# Fitting a helical minibinder to a PemK/MazF toxin

How does a protein grip a surface where nonpolar and charged groups sit side by side? The site considered here, on a type II toxin-antitoxin system PemK/MazF family toxin from Eggerthellaceae, mixes alanine, proline, leucine and isoleucine with acidic residues and arginine. A binder must cover the nonpolar groups while leaving the polar ones either a partner or access to water.

The target sequence is: MTASPEPLEVWLCRFRFLDAPEVKKVRPAVILEADEGALVAVAVKVTSHAPRDEPGEFEVADLVRAGLLRRSTVRCSQAIEMPFNDLIRRIGELAPADAAKLADGIREAGIARDA

The starting design, a 94-residue minibinder, is: SMERFLSAYSLYAILLRAGSSQKRIAAQILKKLAEVLFGEDAPLFAAFLDEQKNNYELYDRGGKVYARDKKTGRVLNEEEIYRAWQEFVRKNRQ

This is the structural model for those sequences.
């Protein structure tokens, strides 16, 4: 097993889909929380779509440091709990400016969910 | 910078009111964010937040964070909070 995931790191992860739950696809995600005792992490999805006017979405400014190859948006409203076994490898980490945007995004997504 | 400081400070204000699962997530992010933003001053940031929690009620209004002094009722705006952080660092850094 590689080093344990840490918050603000970007990892390639296996994701399950509702229409085909036995099929997992590999996509990047930003780690929010890691529980080494339970071997689970909470992560938010990274997509190649531009951000929309929705709470908790932001575009990654420093793609290279994050290990991302193309225009990428973090969707803080789409947090998913995942076992460590679905975390394939670390590809980068958020630069300080992007980490601050993540903090804003988590705050905004929490506010939106209060309704 | 002031913007980045306020991102971390505002997350703390939300953490204080969050439910248990959101509180745990926010706390882990905030710990790592402090290291990323403040480096060697991250422990000072943690101490500052503890002092702020003890002396102020933190709240959001209109997309901005405020700190109301529990004793006097005086309200600090974002600029005043940032200056308080800068002064805290100056007094406590070796």
């Amino acid at each position: 097993m590689t080093a344990s995931p840490e918050p603000l790191e970007v990892w390639l992860c296996r994701f399950r889909f509702l229409d085909a739950p036995e099929v997992k696809k590999v996509r990047p995600a930003v780690i929010l929380e890691a529980d080494e005792g339970a071997l689970v992490a909470v992560a938010v999805k990274v997509t190649s779509h531009a951000p929309r006017d929705e709470p908790g979405e932001f575009e990654v400014a420093d793609l290279v440091r994050a290990g991302l190859l193309r225009r990428s948006t973090v969707r803080c409203s789409q947090a998913i709990e995942m076992p460590f076994n679905d975390l394939i490898r670390r590809i980068g980490e958020l630069a300080p400016a992007d980490a601050a945007k993540l903090a804003d995004g988590i705050r905004e997504a929490g506010i939106a969910r209060d309704a | 910078s002031m913007e980045r400081f306020l991102s971390a400070y505002s997350l703390y204000a939300i953490l204080l009111r969050a439910g248990s699962s959101q509180k745990r997530i926010a706390a882990q992010i905030l710990k790592k964010l402090a290291e990323v933003l403040f480096g060697e001053d991250a422990p000072l940031f943690a101490a500052f937040l503890d002092e702020q929690k003890n002396n102020y009620e933190l709240y959001d209004r209109g997309g901005k964070v405020y700190a109301r002094d529990k004793k006097t009722g005086r309200v600090l705006n974002e600029e005043e909070i940032y200056r308080a952080w800068q002064e805290f660092v100056r007094k406590n850094r070796q």

All structures described here are computational estimates, as is every gain, loss or lack of change; none is measured.

At the start, helix 1 of the binder lies along the target's helical stretch from P96 to R107. Helix 2 also touches that stretch and reaches target residues E6 to L8 and L32 to A34. Each design makes one mutation in the reference, meaning the best design so far, and is compared with it. A mutation is carried forward only when its design becomes the reference.

## 1. L33Q

Binder L33, in helix 2, rests against target A99 and is replaced by glutamine. The modelled interface deteriorates sharply, and the variant cannot be placed on the target with confidence. A likely reason is that a polar amide gives up water in this nonpolar setting and gains little in return.

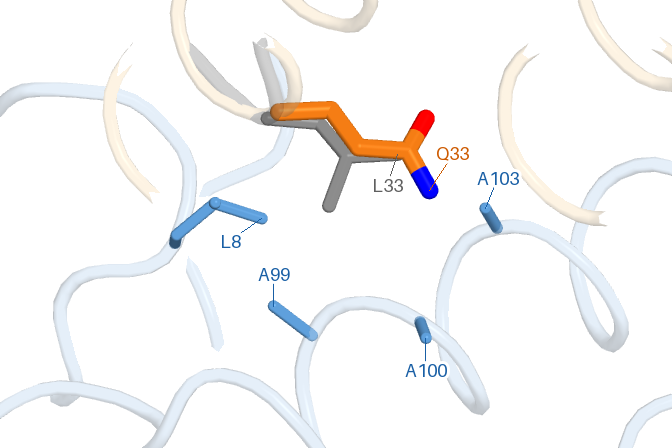
L33Q laid onto the reference pose near target L8, A99, A100 and A103, with the old side chain gray, the new one orange and target residues blue. Each close-up shows one of several predicted models, with close polar atoms joined by dashes; the description keeps to bonds found in a majority of the models.

## 2. I29V

In helix 2, binder I29 contacts target L32 and I106. Valine shortens it by one carbon. The modelled interface improves greatly, and this design becomes the reference.

V29 keeps the same partners, while elsewhere binder I14 now reaches target A112 and R113, and binder Q22 reaches target A112. The smaller side chain may let the helices settle more closely against that target loop.

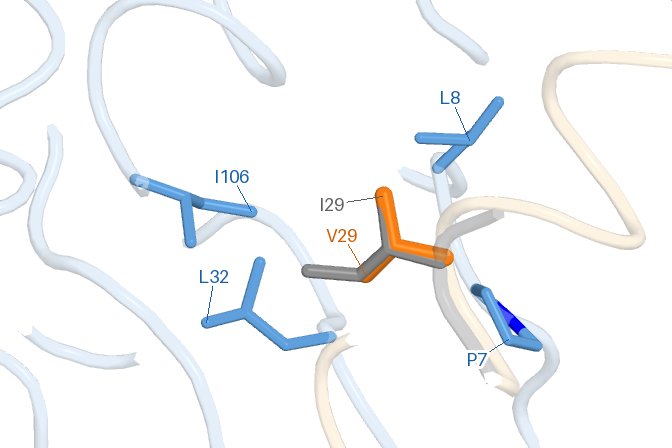
I29V beside target P7, L8, L32 and I106.

## 3. L11I

Binder L11, in helix 1, touches target A103 in the reference. Changing it to its isomer isoleucine makes the modelled interface deteriorate severely, and no reliable binding arrangement emerges. Size and hydrophobicity hardly change, so shape is the probable cause: isoleucine branches at the beta carbon, putting bulk next to the helix backbone.

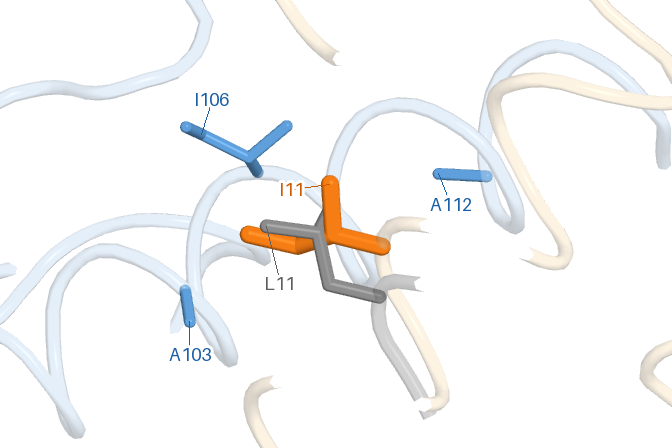
L11I with target A103, I106 and A112.

## 4. S7N

Binder S7, in helix 1, lies against target A100 and forms a hydrogen bond to target D104. With asparagine in its place, the modelled interface deteriorates greatly. The binder's position on the target becomes uncertain. Asparagine can also form hydrogen bonds, but its larger amide may not fit where the binder and target helices approach closely.

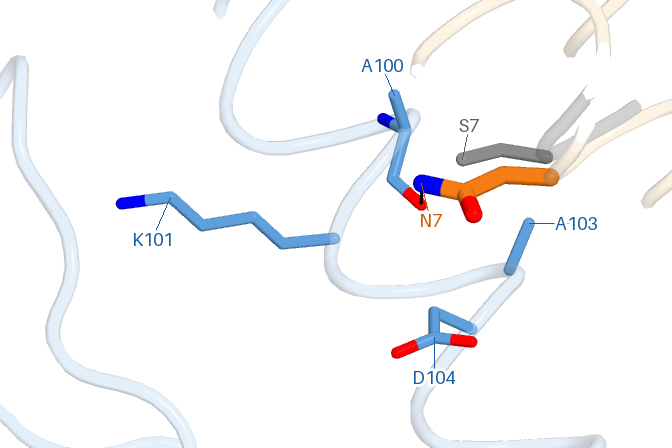
S7N near target A100, K101, A103 and D104.

## 5. L33I

Isoleucine now replaces binder L33, the helix 2 neighbour of target A99. The modelled interface fares about the same, so the reference keeps leucine.

I33 touches target L8 and A103 instead. Binder R4, L11 and V36 also pick up contacts with target P96, I106 and L8, respectively. An aliphatic side chain of equal size seems to allow different but comparably good packing here.

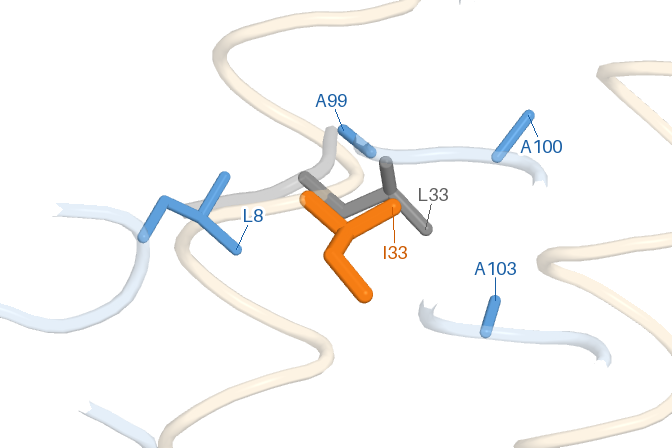
L33I among target L8, A99, A100 and A103.

## 6. S7A

Alanine removes the hydroxyl of binder S7, which touches target A100 and hydrogen-bonds to target D104. The modelled interface deteriorates.

A7 still meets A100, but the hydrogen bond is gone. Binder L11 also leaves target A103, while the backbone of binder G63 gains a hydrogen bond to target R107. The loss of a polar partner for D104 plausibly explains much of the decline.

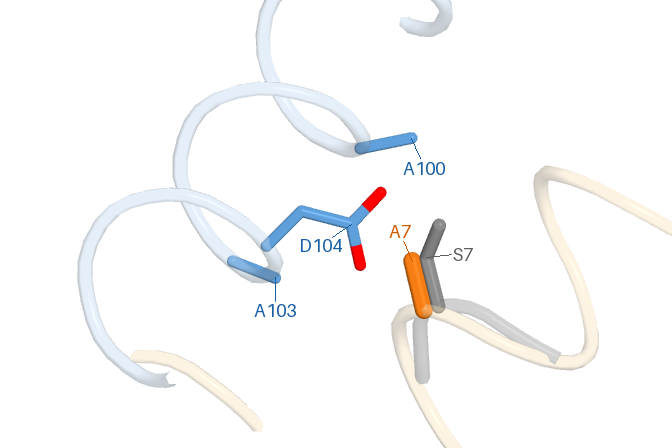
S7A with target A100, A103 and D104.

## 7. L33F

This mutation exchanges binder L33, which sits against target A99, for phenylalanine. The result is a large deterioration of the modelled interface, with no dependable placement of the binder. The rigid ring is probably too bulky. Together with glutamine and isoleucine, it suggests that this position needs both nonpolar character and moderate size.

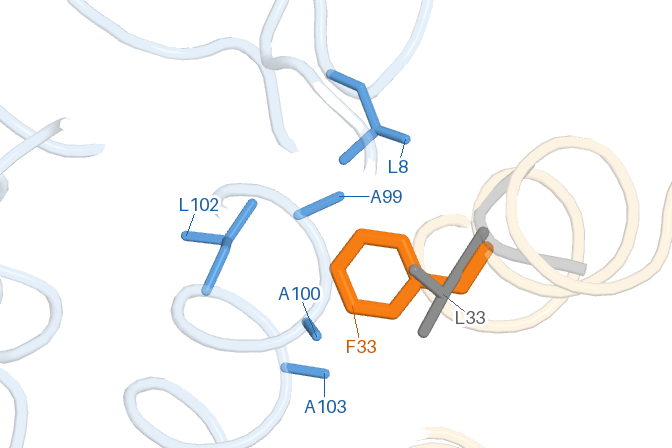
L33F amid target L8, A99, A100, L102 and A103.

## 8. R4Q

Near the start of helix 1, binder R4 lies over target A97 and A100. Substituting glutamine leaves the modelled interface about as good as before, and the reference stands.

Q4 touches only A100. Binder I14 loses target R113, and binder Q22 loses target A112. The arginine has no salt bridge to the target, which may be why its charge is dispensable.

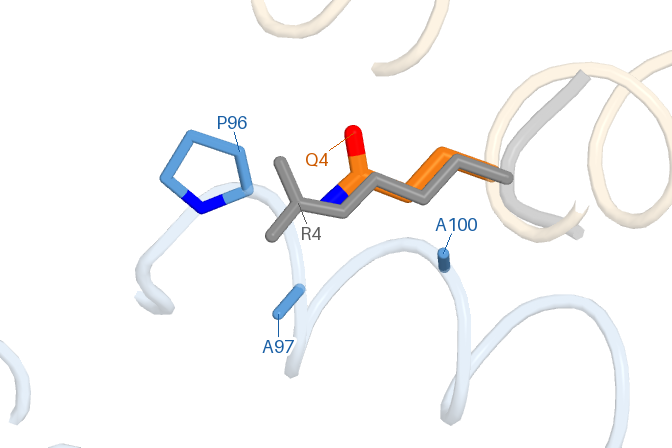
R4Q next to target P96, A97 and A100.

## 9. D60Y

Binder D60, on strand 1, forms a salt bridge with target R107 and is changed to tyrosine. Overall, the modelled interface holds steady, and the mutation is not carried forward. Y60 lies against R107 and hydrogen-bonds to it, apparently making up for the lost charge pair.

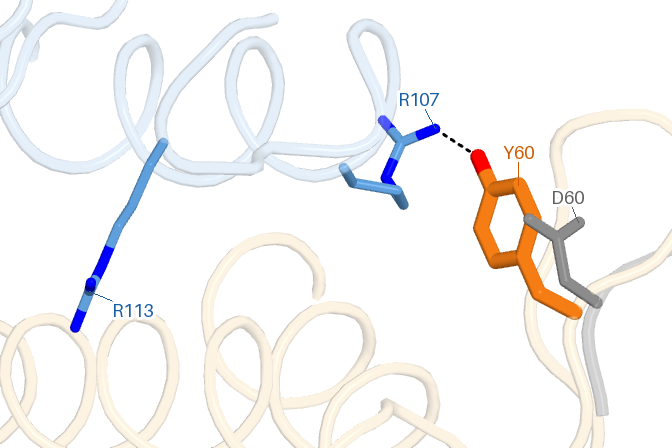
D60Y with target R107 and R113.

## 10. L37M

Binder L37, in helix 2, contacts the ring of target P96. When methionine takes its place, the modelled interface deteriorates sharply.

M37 has no persistent contact with the target, although binder L11 gains one with target I106. Branched leucine may present a compact surface to the proline that the flexible methionine chain cannot reproduce.

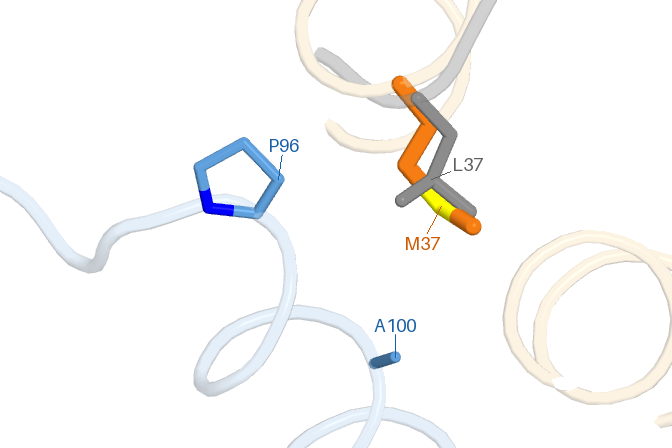
L37M near target P96 and A100.

## 11. L37D

The same binder leucine, resting on target P96, is changed to aspartate. Here too the modelled interface deteriorates greatly, and the prediction yields no trustworthy complex. The proline ring offers a carboxylate neither an opposite charge nor a hydrogen bond donor. Aspartate's poor helix propensity may add to the cost.

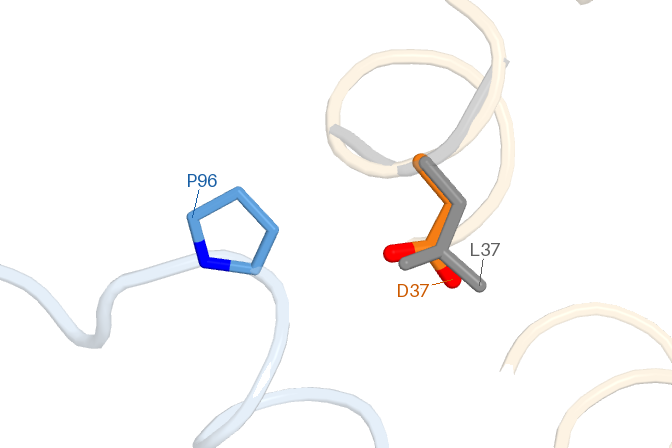
L37D laid onto the reference pose beside target P96.

## 12. I14S

Binder I14, in helix 1, touches target R107, A112 and R113, and is replaced by serine. The modelled interface improves, making I29V/I14S the reference.

S14 retains only the contact with R107, and binder Q22 parts from target A112. These contacts do not explain the gain. Possibly a small polar residue suits the neighbouring arginines better than a bulky hydrophobic one does.

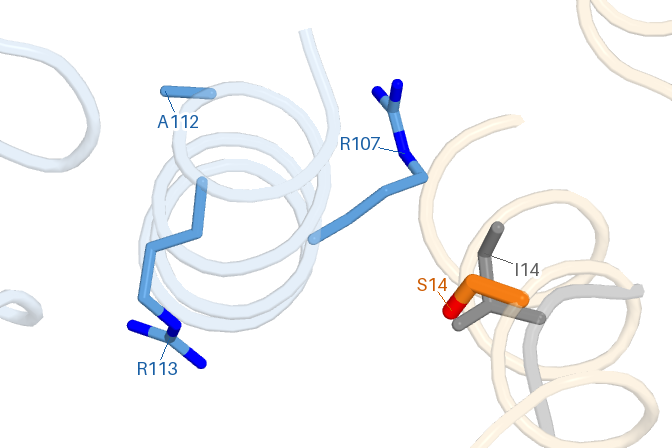
I14S with target R107, A112 and R113.

## 13. R4L

Leucine replaces binder R4, which covers target A97 and A100. The modelled interface shows no real gain or loss, so arginine stays. L4 only grazes those alanines, which suggests that close packing from this position contributes little.

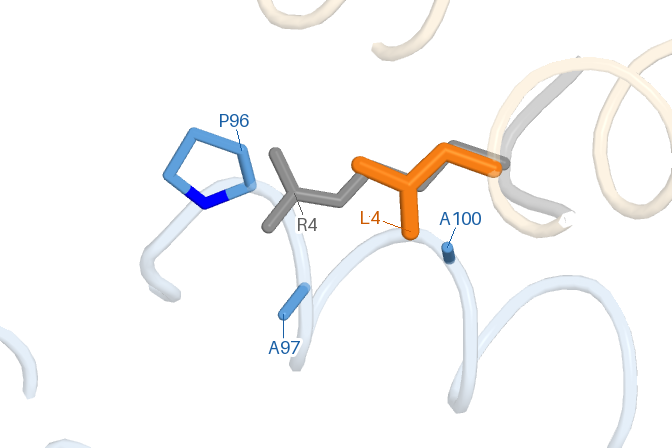
R4L beside target P96, A97 and A100.

## 14. L11V

In the current reference, binder L11 contacts target A103 and I106. On changing it to valine, the modelled interface deteriorates severely, leaving the bound arrangement uncertain. Valine is shorter than leucine and, like isoleucine, beta-branched. Both results point to a need for leucine's shape, with its fork farther from the backbone.

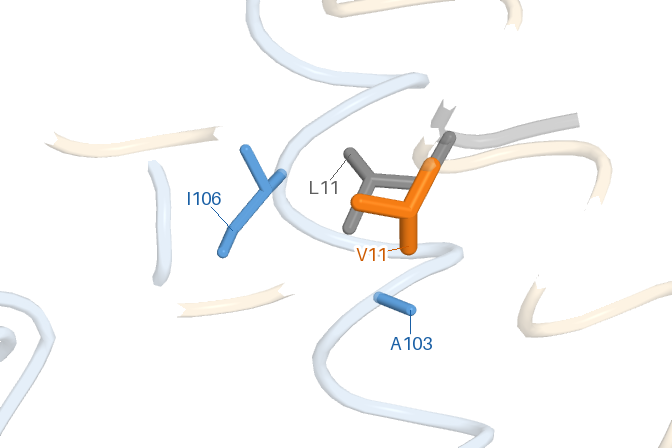
L11V laid onto the reference pose with target A103 and I106.

## 15. K32V

Binder K32, in helix 2, forms a salt bridge with target E6 and lies along target P7 and L8. Valine is substituted, and the modelled interface deteriorates by a wide margin. V32 still touches P7 and L8 but cannot pair with E6, so the missing salt bridge is the likeliest cause.

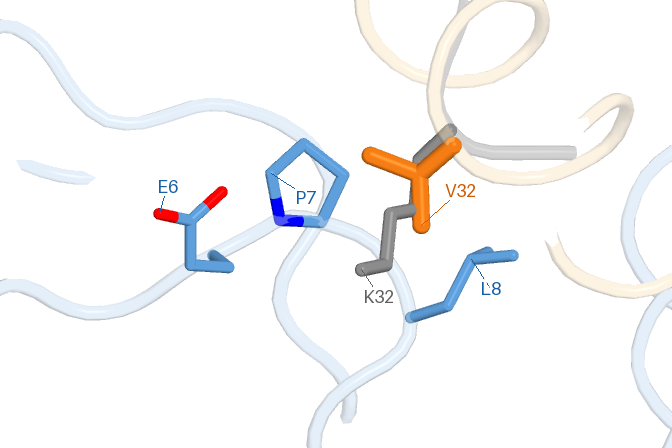
K32V near target E6, P7 and L8.

## 16. R24D

Binder R24, in helix 2, leans on target E33 and forms a salt bridge with it. Reversing the charge with aspartate causes the modelled interface to deteriorate.

D24 puts a negative charge close to E33, presumably turning attraction into repulsion. A new hydrogen bond from binder Q22 to the backbone of target I111 does not appear to compensate.

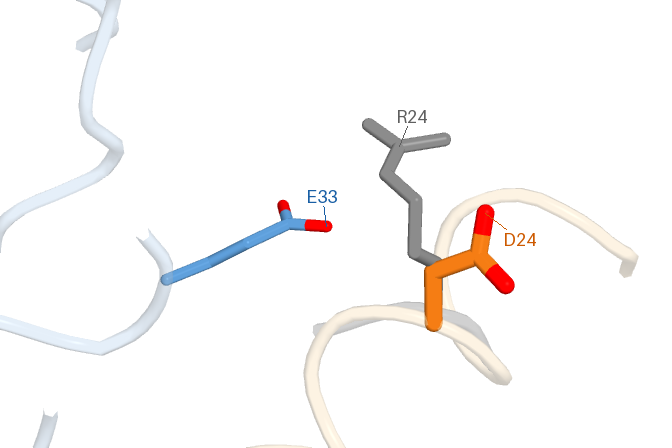
R24D with target E33.

## 17. R4I

Binder R4, in contact with target A97 and A100, is now changed to isoleucine. The modelled interface deteriorates.

I4 touches only A100, but so does the tolerated glutamine, so contacts alone do not explain the result. Since leucine is also tolerated, beta branching, which is less favorable in a helix, is a more plausible cause than hydrophobicity.

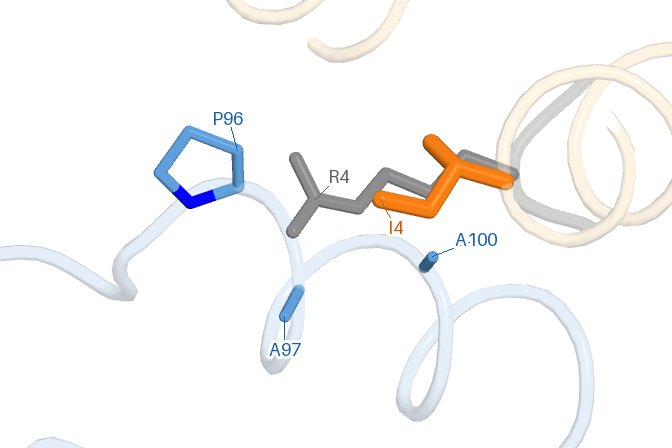
R4I near target P96, A97 and A100.

## 18. A26Y

Binder A26, in helix 2, has no lasting contact with the target. With tyrosine here, the modelled interface improves, and this design becomes the reference.

Y26 lies against target I106 and hydrogen-bonds to its backbone, while binder S21 gains a hydrogen bond to target D114. Tyrosine probably spans a gap that alanine cannot, supplying a ring for packing and a hydroxyl at its tip.

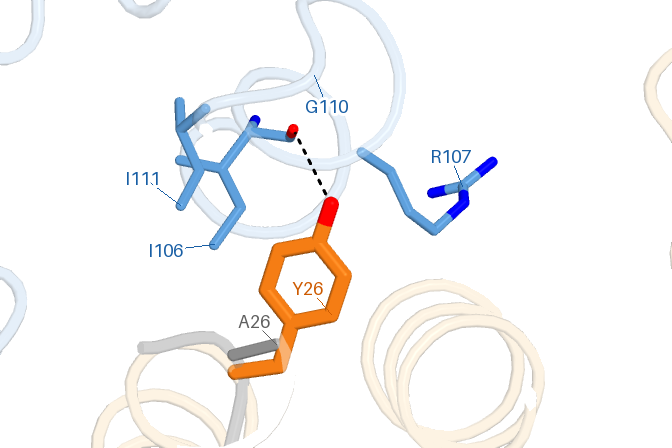
A26Y with target I106, R107, G110 and I111.

## What this target wants from a binder

The best design overall is I14S/A26Y/I29V. Its modelled interface is greatly improved over the start and is predicted with confidence.

Its sequence is: SMERFLSAYSLYASLLRAGSSQKRIYAQVLKKLAEVLFGEDAPLFAAFLDEQKNNYELYDRGGKVYARDKKTGRVLNEEEIYRAWQEFVRKNRQ

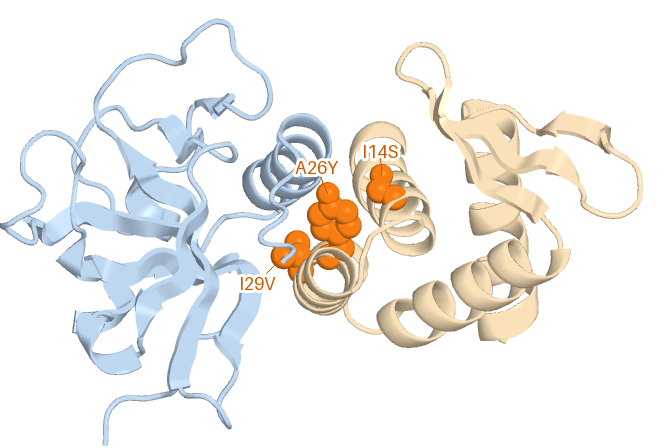
The whole final complex, with the target pale blue, the binder pale orange and the side chains of I14S/A26Y/I29V as orange spheres.

The predictions favor a nonpolar centre with closely matched shapes. Binder position 11 prefers leucine against target A103 and I106, and position 37 prefers leucine against target P96. Binder position 29 does better with valine than isoleucine against target L32 and I106, while position 33 accepts leucine or isoleucine. Tyrosine at binder position 26 extends the packing and reaches the target backbone.

Around this centre, the predictions favor polar partners: binder S7 for target D104, binder K32 for target E6, and binder R24 for target E33. Serine is preferred to isoleucine at binder position 14. There is more freedom at binder position 4, which accepts arginine, glutamine or leucine, and at position 60, which accepts aspartate or tyrosine.

In the binder, the predictions argue against beta branching at 4 and 11, glutamine or phenylalanine at 33, methionine or aspartate at 37, and enlarging S7 or removing its hydroxyl. They also argue against giving up the positive charges that face the target's glutamates.